Interviewer: The target is a DUF4387 domain-containing protein from Thermoprotei, possibly just one domain of it: MVKLYEVARVIRTKNAGPFKLTIDIFLNDVNSYMKLKSKLSKELIAKLYNIREELIEGIYFVDSVLGVKITIIKDVPSDDLRCTDVYGAQQHGPLIDLELD

The starting binder is this antibody Fv: VH: QVQLVQSGGGLVQPGGSLRVSCAASGFTFTDYYMDWVRQAPGKGFEWVGRSRAKFADYTTEYAASVRGRFTISRHTSEDLLYLELNTVKTEDTAVYFCARVYPGTGGELRLISYNDIWGQGTMVTVSS VL: DIQMTQSPSSVSASVGDRVIITCRASQGILNLLAWYQQKPGRAPRLLIYDASTLQSGVPSRFSGRGSGTEFTLTINSLQPEDFATYYCQQYYSSSTTFGGGTKVEIK

Where do they meet?

Designer: The site centres on the target strand from R9 to T13, with helical Y5, H92 and I96 and loop residue A8 alongside. CDR-H3 forms backbone hydrogen bonds with that strand, CDR-H2 rests against Y5 and I96, and the light chain meets R9. All structures and binding changes here are predictions, not measurements. H: and L: mark the binder's heavy and light chains, each numbered sequentially, and target residues have no prefix.

Interviewer: H:G107 and its CDR-H3 neighbours lie along the strand, while L:L32 in CDR-L1 leans on R9. True or false: L:L32V would cost the binder some binding.

Designer: False; predicted binding is retained, and the starting design stays. Valine only grazes R9, and the backbone hydrogen bond from L:Y92 to R9 disappears. Neither loss seems to matter much here.

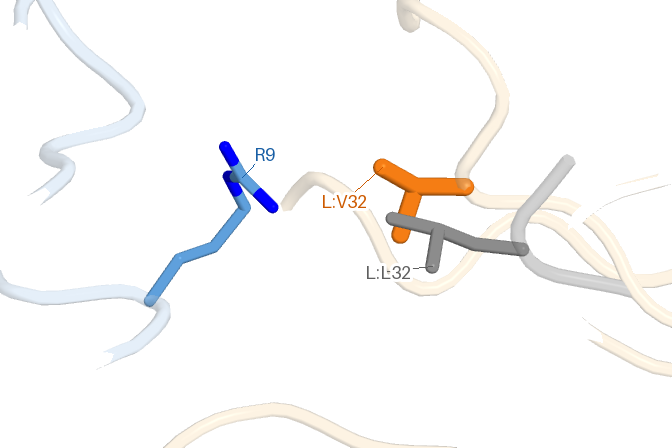
L:L32V beside R9, with the old side chain gray, the new one orange and the target blue. These views use one predicted model apiece and draw its polar contacts as dashes; a bond that most other predictions lack is treated as absent in the text.

Interviewer: H:L111 in CDR-H3 nestles against Y5, A8 and I11, and its backbone bonds to that of R9. Is H:L111Y harmful or helpful?

Designer: Very harmful, the prediction suggests. No reliable binding arrangement emerges. Tyrosine may push its hydroxyl into a largely nonpolar pocket with no room or partner for it.

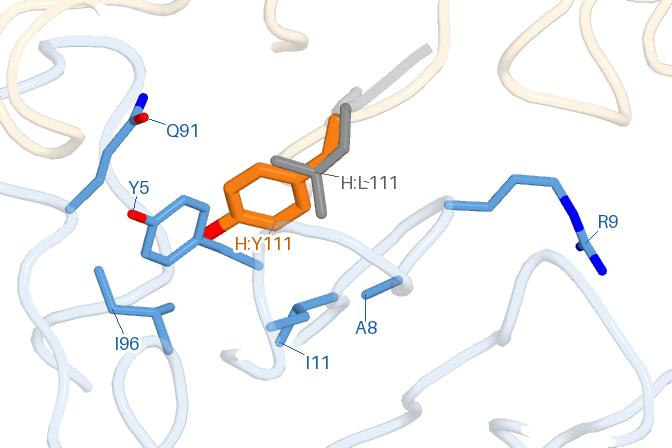
H:L111Y with Y5, A8, R9, I11, Q91 and I96.

Interviewer: H:G107 hydrogen-bonds to T13 through its backbone. Is the H:G107P variant a poorer binder than the best design so far?

Designer: No, it is predicted to be equivalent, and is not adopted. Backbone pairing with T13 survives, though the additional bond to T13 goes. Proline has no amide hydrogen to donate, but the loop apparently accommodates its ring.

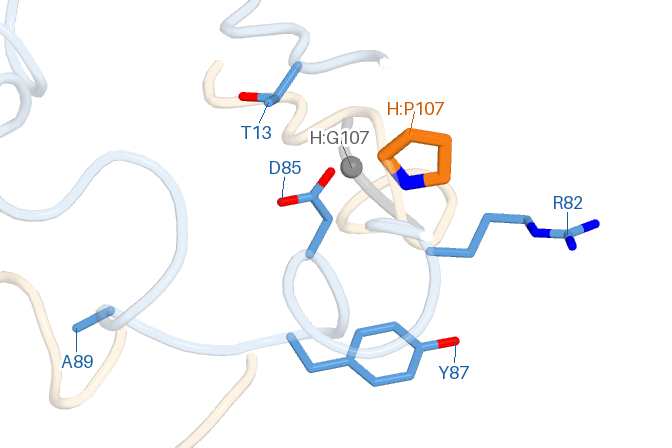
H:G107P near T13, Y87 and A89.

Interviewer: H:L111D changes the leucine in the pocket, and H:I112Q its neighbour, which touches R9 and pairs with its backbone. True or false: together they would cost binding.

Designer: True, a great deal is predicted to be lost, and the binder's placement becomes uncertain. Burying aspartate's charge is probably costly, but the two effects cannot be separated.

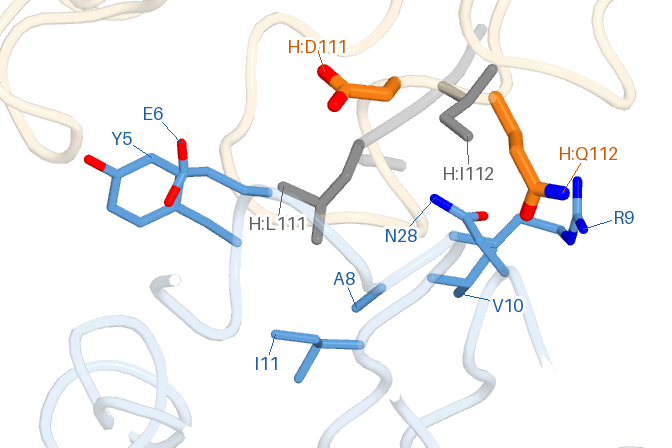
H:L111D and H:I112Q overlaid on the earlier design's pose, near Y5, A8, R9 and I11.

Interviewer: Back to L:L32, against R9. Is L:L32S harmful or helpful?

Designer: Neither, by the prediction, so leucine stays. Serine, like valine, hardly reaches R9. This contact appears dispensable.

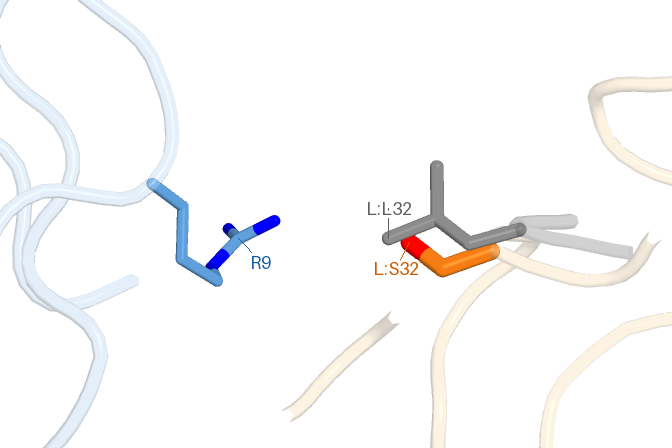
L:L32S beside R9.

Interviewer: L:Y92 in CDR-L3 lies against R9 and hydrogen-bonds to it through the backbone. Does L:Y92F make a poorer binder?

Designer: No, a better one in the prediction, and it becomes the best design so far. Both interactions persist, since neither needs the hydroxyl. The unchanged contacts do not explain the gain.

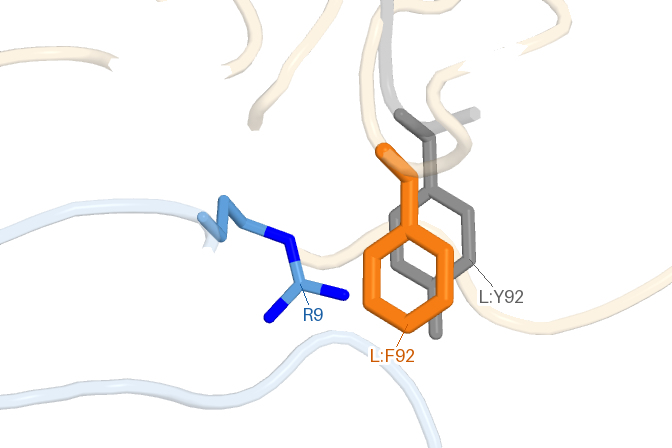
L:Y92F beside R9.

Interviewer: H:R52 in CDR-H2 rests on Y5, as does the pocket leucine. True or false: H:R52W with H:L111Q would cost binding.

Designer: True, predicted binding falls sharply, with no dependable model of the complex. Tryptophan could crowd Y5, or glutamine could be too polar for the pocket. Either or both may be responsible.

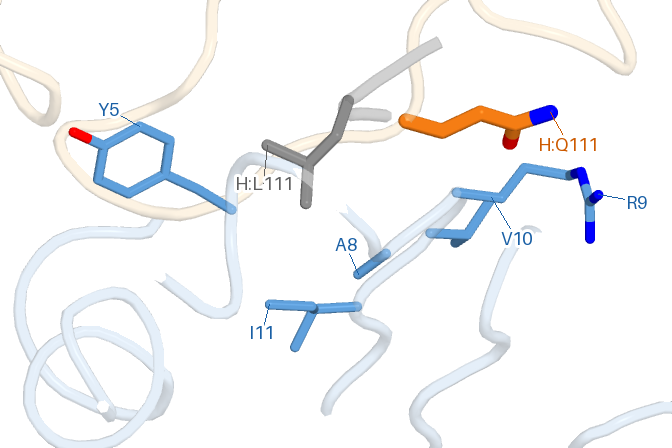
H:L111Q overlaid on the earlier design's pose, near Y5, A8, R9, V10 and I11.

Interviewer: L:F92 now supplies the ring and backbone bond at R9. Is L:F92E harmful or helpful?

Designer: Harmful, as predicted, so phenylalanine stays. Glutamate keeps both interactions and even adds a salt bridge to R9. An ion pair must compete with water, and it may be worth less here than an aromatic face against arginine.

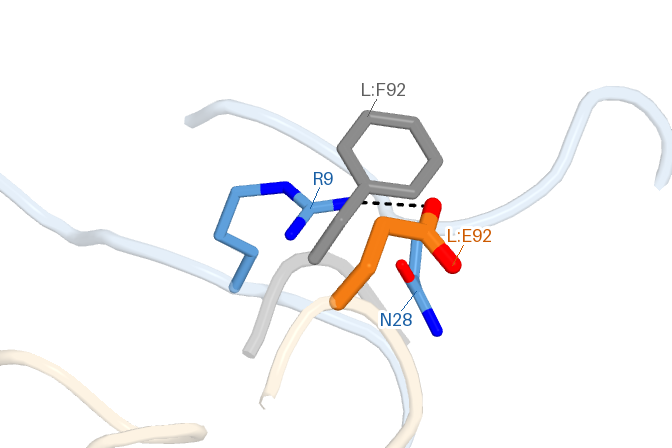
L:F92E with R9 and N28.

Interviewer: H:L111F replaces the leucine against Y5, A8 and I11, while L:L30I alters a CDR-L1 residue with no lasting target contact. Is this variant a poorer binder?

Designer: No, it is predicted to bind better, and both substitutions carry forward. Phenylalanine keeps leucine's contacts and also reaches R9, V10 and I96, while H:E108 gains packing against R12. L:I30 still makes no consistent contact. A fuller pocket, without tyrosine's hydroxyl, is a plausible reason, though neither substitution is tested alone.

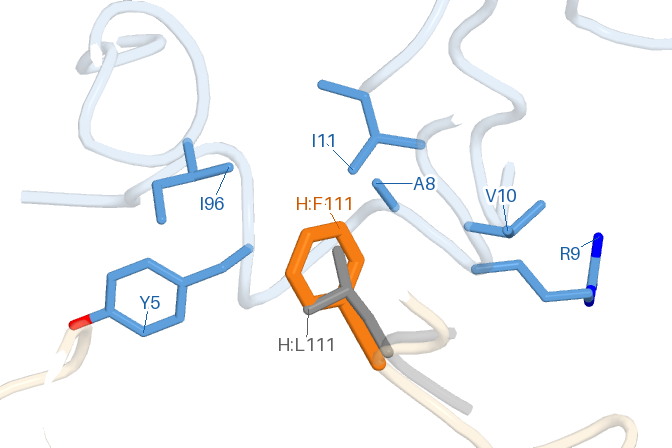
H:L111F with Y5, A8, R9, V10, I11 and I96.

Interviewer: H:T59 in CDR-H2 just brushes Y5. True or false: H:T59F would cost binding.

Designer: True, and the predicted loss is large. Phenylalanine finds no stable contact, and H:R52 loses its hold on Y5. The bulky ring may displace that neighbour.

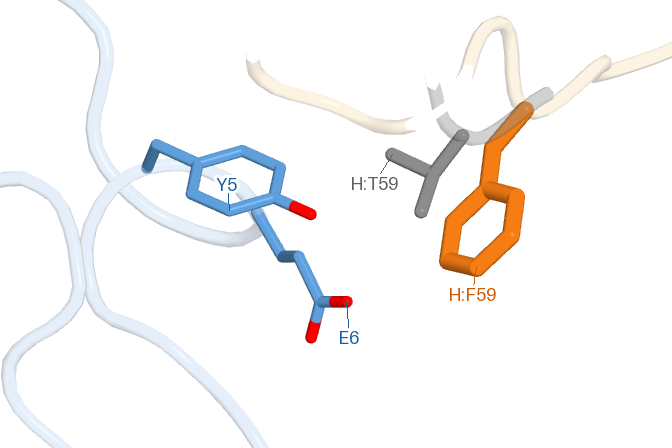
H:T59F near Y5 and E6.

Interviewer: H:L109 touches I11 and H92 and pairs with the I11 backbone, while H:F111 fills the pocket. Is H:L109F with H:F111H harmful or helpful?

Designer: Strongly harmful in the prediction, which no longer places the binder with any certainty. Histidine brings polar nitrogens into the pocket, and phenylalanine may be too large at H:109. The pair does not reveal which matters more.

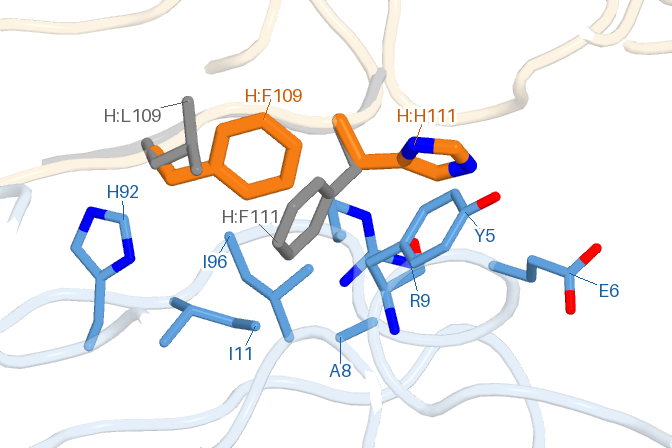
H:F111H and H:L109F near Y5, R9, I11, H92 and I96.

Interviewer: H:G107 bonds to T13, and H:R110 lightly touches R9 and V10. Does H:G107T with H:R110N make a poorer binder?

Designer: Yes, a far poorer one is predicted, with no trustworthy arrangement. Proline is tolerated at H:107, so glycine itself is not essential. Threonine's branching or the loss of arginine might disturb the loop, but the cause is unresolved.

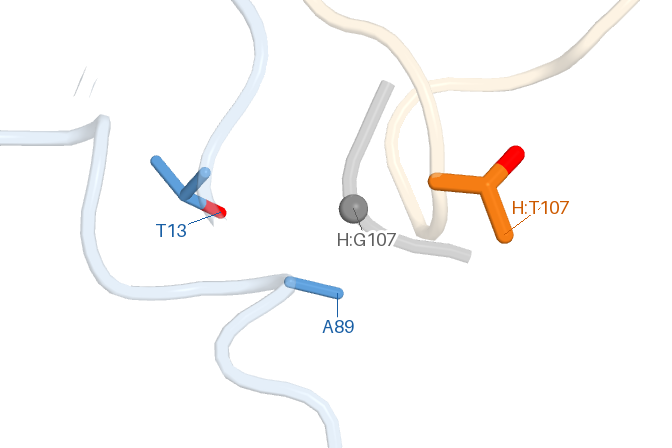
H:G107T overlaid on the earlier design's pose, near T13 and A89.

Interviewer: H:P103 in CDR-H3 has no regular contact with the target. True or false: H:P103K would cost binding.

Designer: False; it gains predicted binding and becomes the best design so far. Lysine makes no regular contact either, so the interface offers no explanation. Removing proline's constraint may let the loop settle more comfortably.

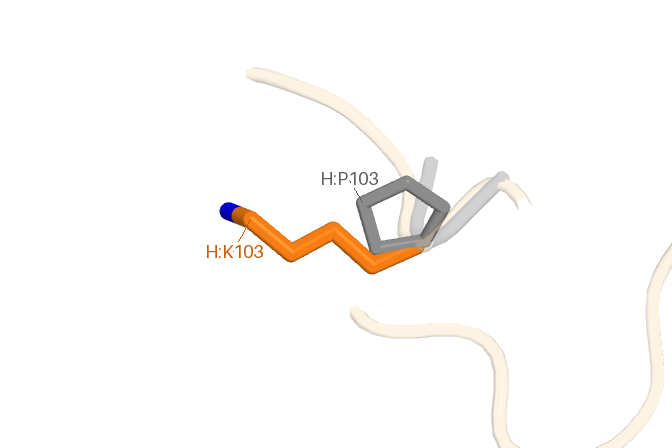
H:P103K, with no target residue close enough to be drawn.

Interviewer: H:R52 still rests on Y5. Is H:R52H harmful or helpful?

Designer: Harmful, according to the prediction. Histidine loses the Y5 contact, and new packing between H:R110 and V10 does not make up for it. Arginine's length probably lets it reach the ring.

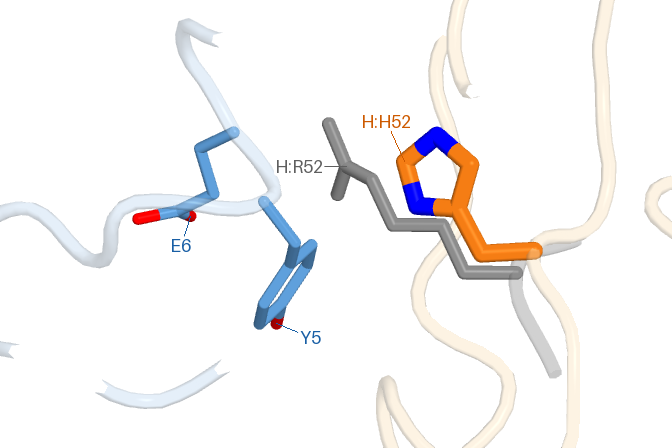
H:R52H near Y5 and E6.

Interviewer: In this design H:L109 sits against H92 and I96 and pairs with the I11 backbone. Is the H:L109I variant a poorer binder?

Designer: No, an equivalent one is predicted, and leucine stays. Isoleucine keeps the backbone bond and H92 but lets go of I96, while H:R110 comes near the similarly charged R12. A hydrophobic side chain of the same size seems sufficient.

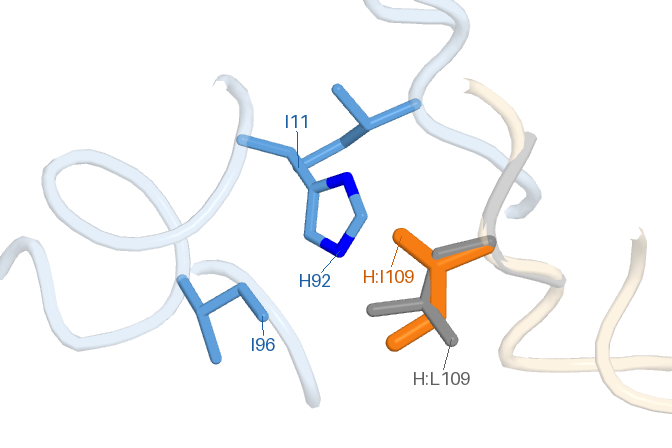
H:L109I with I11, H92 and I96.

Interviewer: H:Y33 in CDR-H1 skims Y5, and H:A56 in CDR-H2 sits against it. True or false: H:Y33E with H:A56I would cost binding.

Designer: True, much predicted binding is lost. Isoleucine still meets Y5, but glutamate does not. H:R52 also slips off Y5, and H:F111 off V10. The pair seems to unsettle the packing around Y5, though neither can be blamed alone.

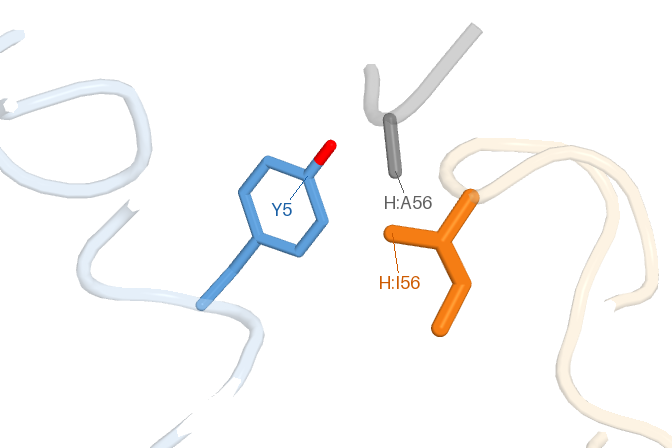
H:A56I beside Y5.

Interviewer: L:Y91 in CDR-L3 makes only glancing contact with R9. Is L:Y91P harmful or helpful?

Designer: Severely harmful, the prediction indicates. Proline loses that contact, which seems too small to explain the drop. It may distort CDR-L3 or remove support for neighbouring loops.

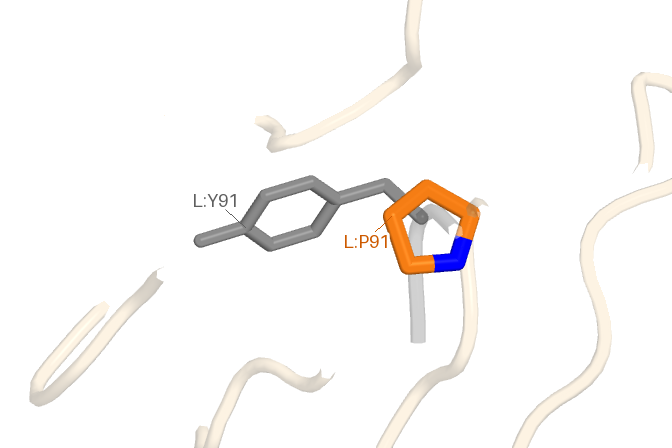
L:Y91P, with no target residue close enough to be drawn.

Interviewer: H:Y33 again, at the edge of Y5. Does H:Y33R make a poorer binder?

Designer: Yes, a much poorer one in the prediction. Arginine makes no sustained target contact. Both variants with a charge here fare badly, so the tyrosine may help organise the binding surface despite its light touch.

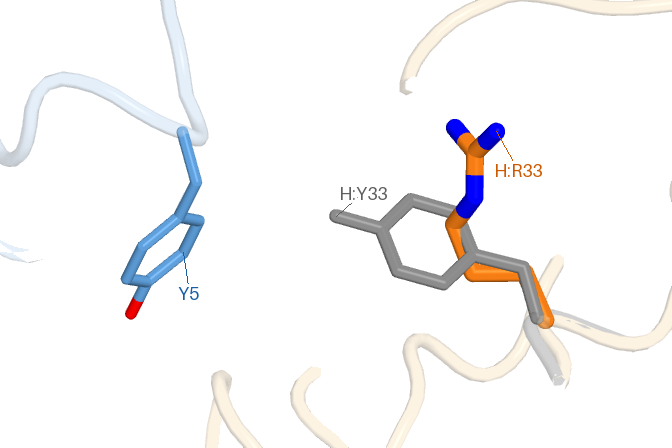
H:Y33R near Y5.

Interviewer: Which design is best overall?

Designer: The one carrying H:P103K, H:L111F, L:L30I and L:Y92F. It is predicted to bind far better than the start, with a confidently modelled interface: VH: QVQLVQSGGGLVQPGGSLRVSCAASGFTFTDYYMDWVRQAPGKGFEWVGRSRAKFADYTTEYAASVRGRFTISRHTSEDLLYLELNTVKTEDTAVYFCARVYKGTGGELRFISYNDIWGQGTMVTVSS VL: DIQMTQSPSSVSASVGDRVIITCRASQGIINLLAWYQQKPGRAPRLLIYDASTLQSGVPSRFSGRGSGTEFTLTINSLQPEDFATYYCQQYFSSSTTFGGGTKVEIK

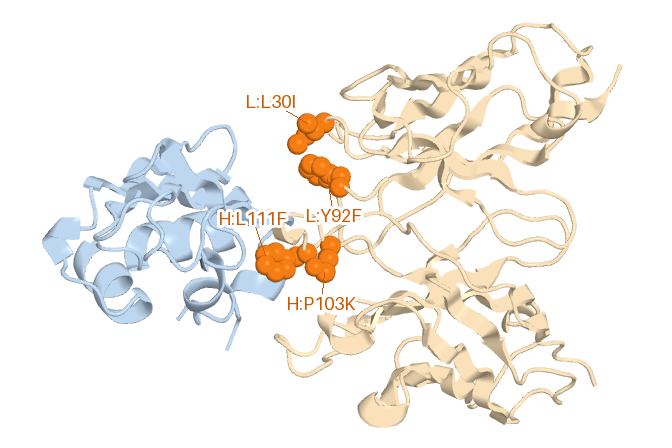
The final complex, with the target pale blue, the binder pale orange and side chains that differ from the start as orange spheres.

Interviewer: What does this target want from a binder?

Designer: The predictions favor a CDR-H3 that pairs with the backbones of R9, I11 and T13, with H:E108 forming a salt bridge to R12. They favor a nonpolar side chain at H:111, phenylalanine in the best design, and leucine or isoleucine at H:109 against H92. Around Y5, they favor keeping the long H:R52 and the aromatic H:Y33, with H:F55 and H:A56 alongside. At R9, phenylalanine at L:92 is preferred to tyrosine or glutamate, while L:32 tolerates smaller residues. Lysine is preferred to proline at H:103, for reasons the contacts leave open.

They argue against polar groups at H:111, a bulky ring at H:59, charge at H:33 and proline at L:91. A residue that hardly touches the target is not necessarily free to change.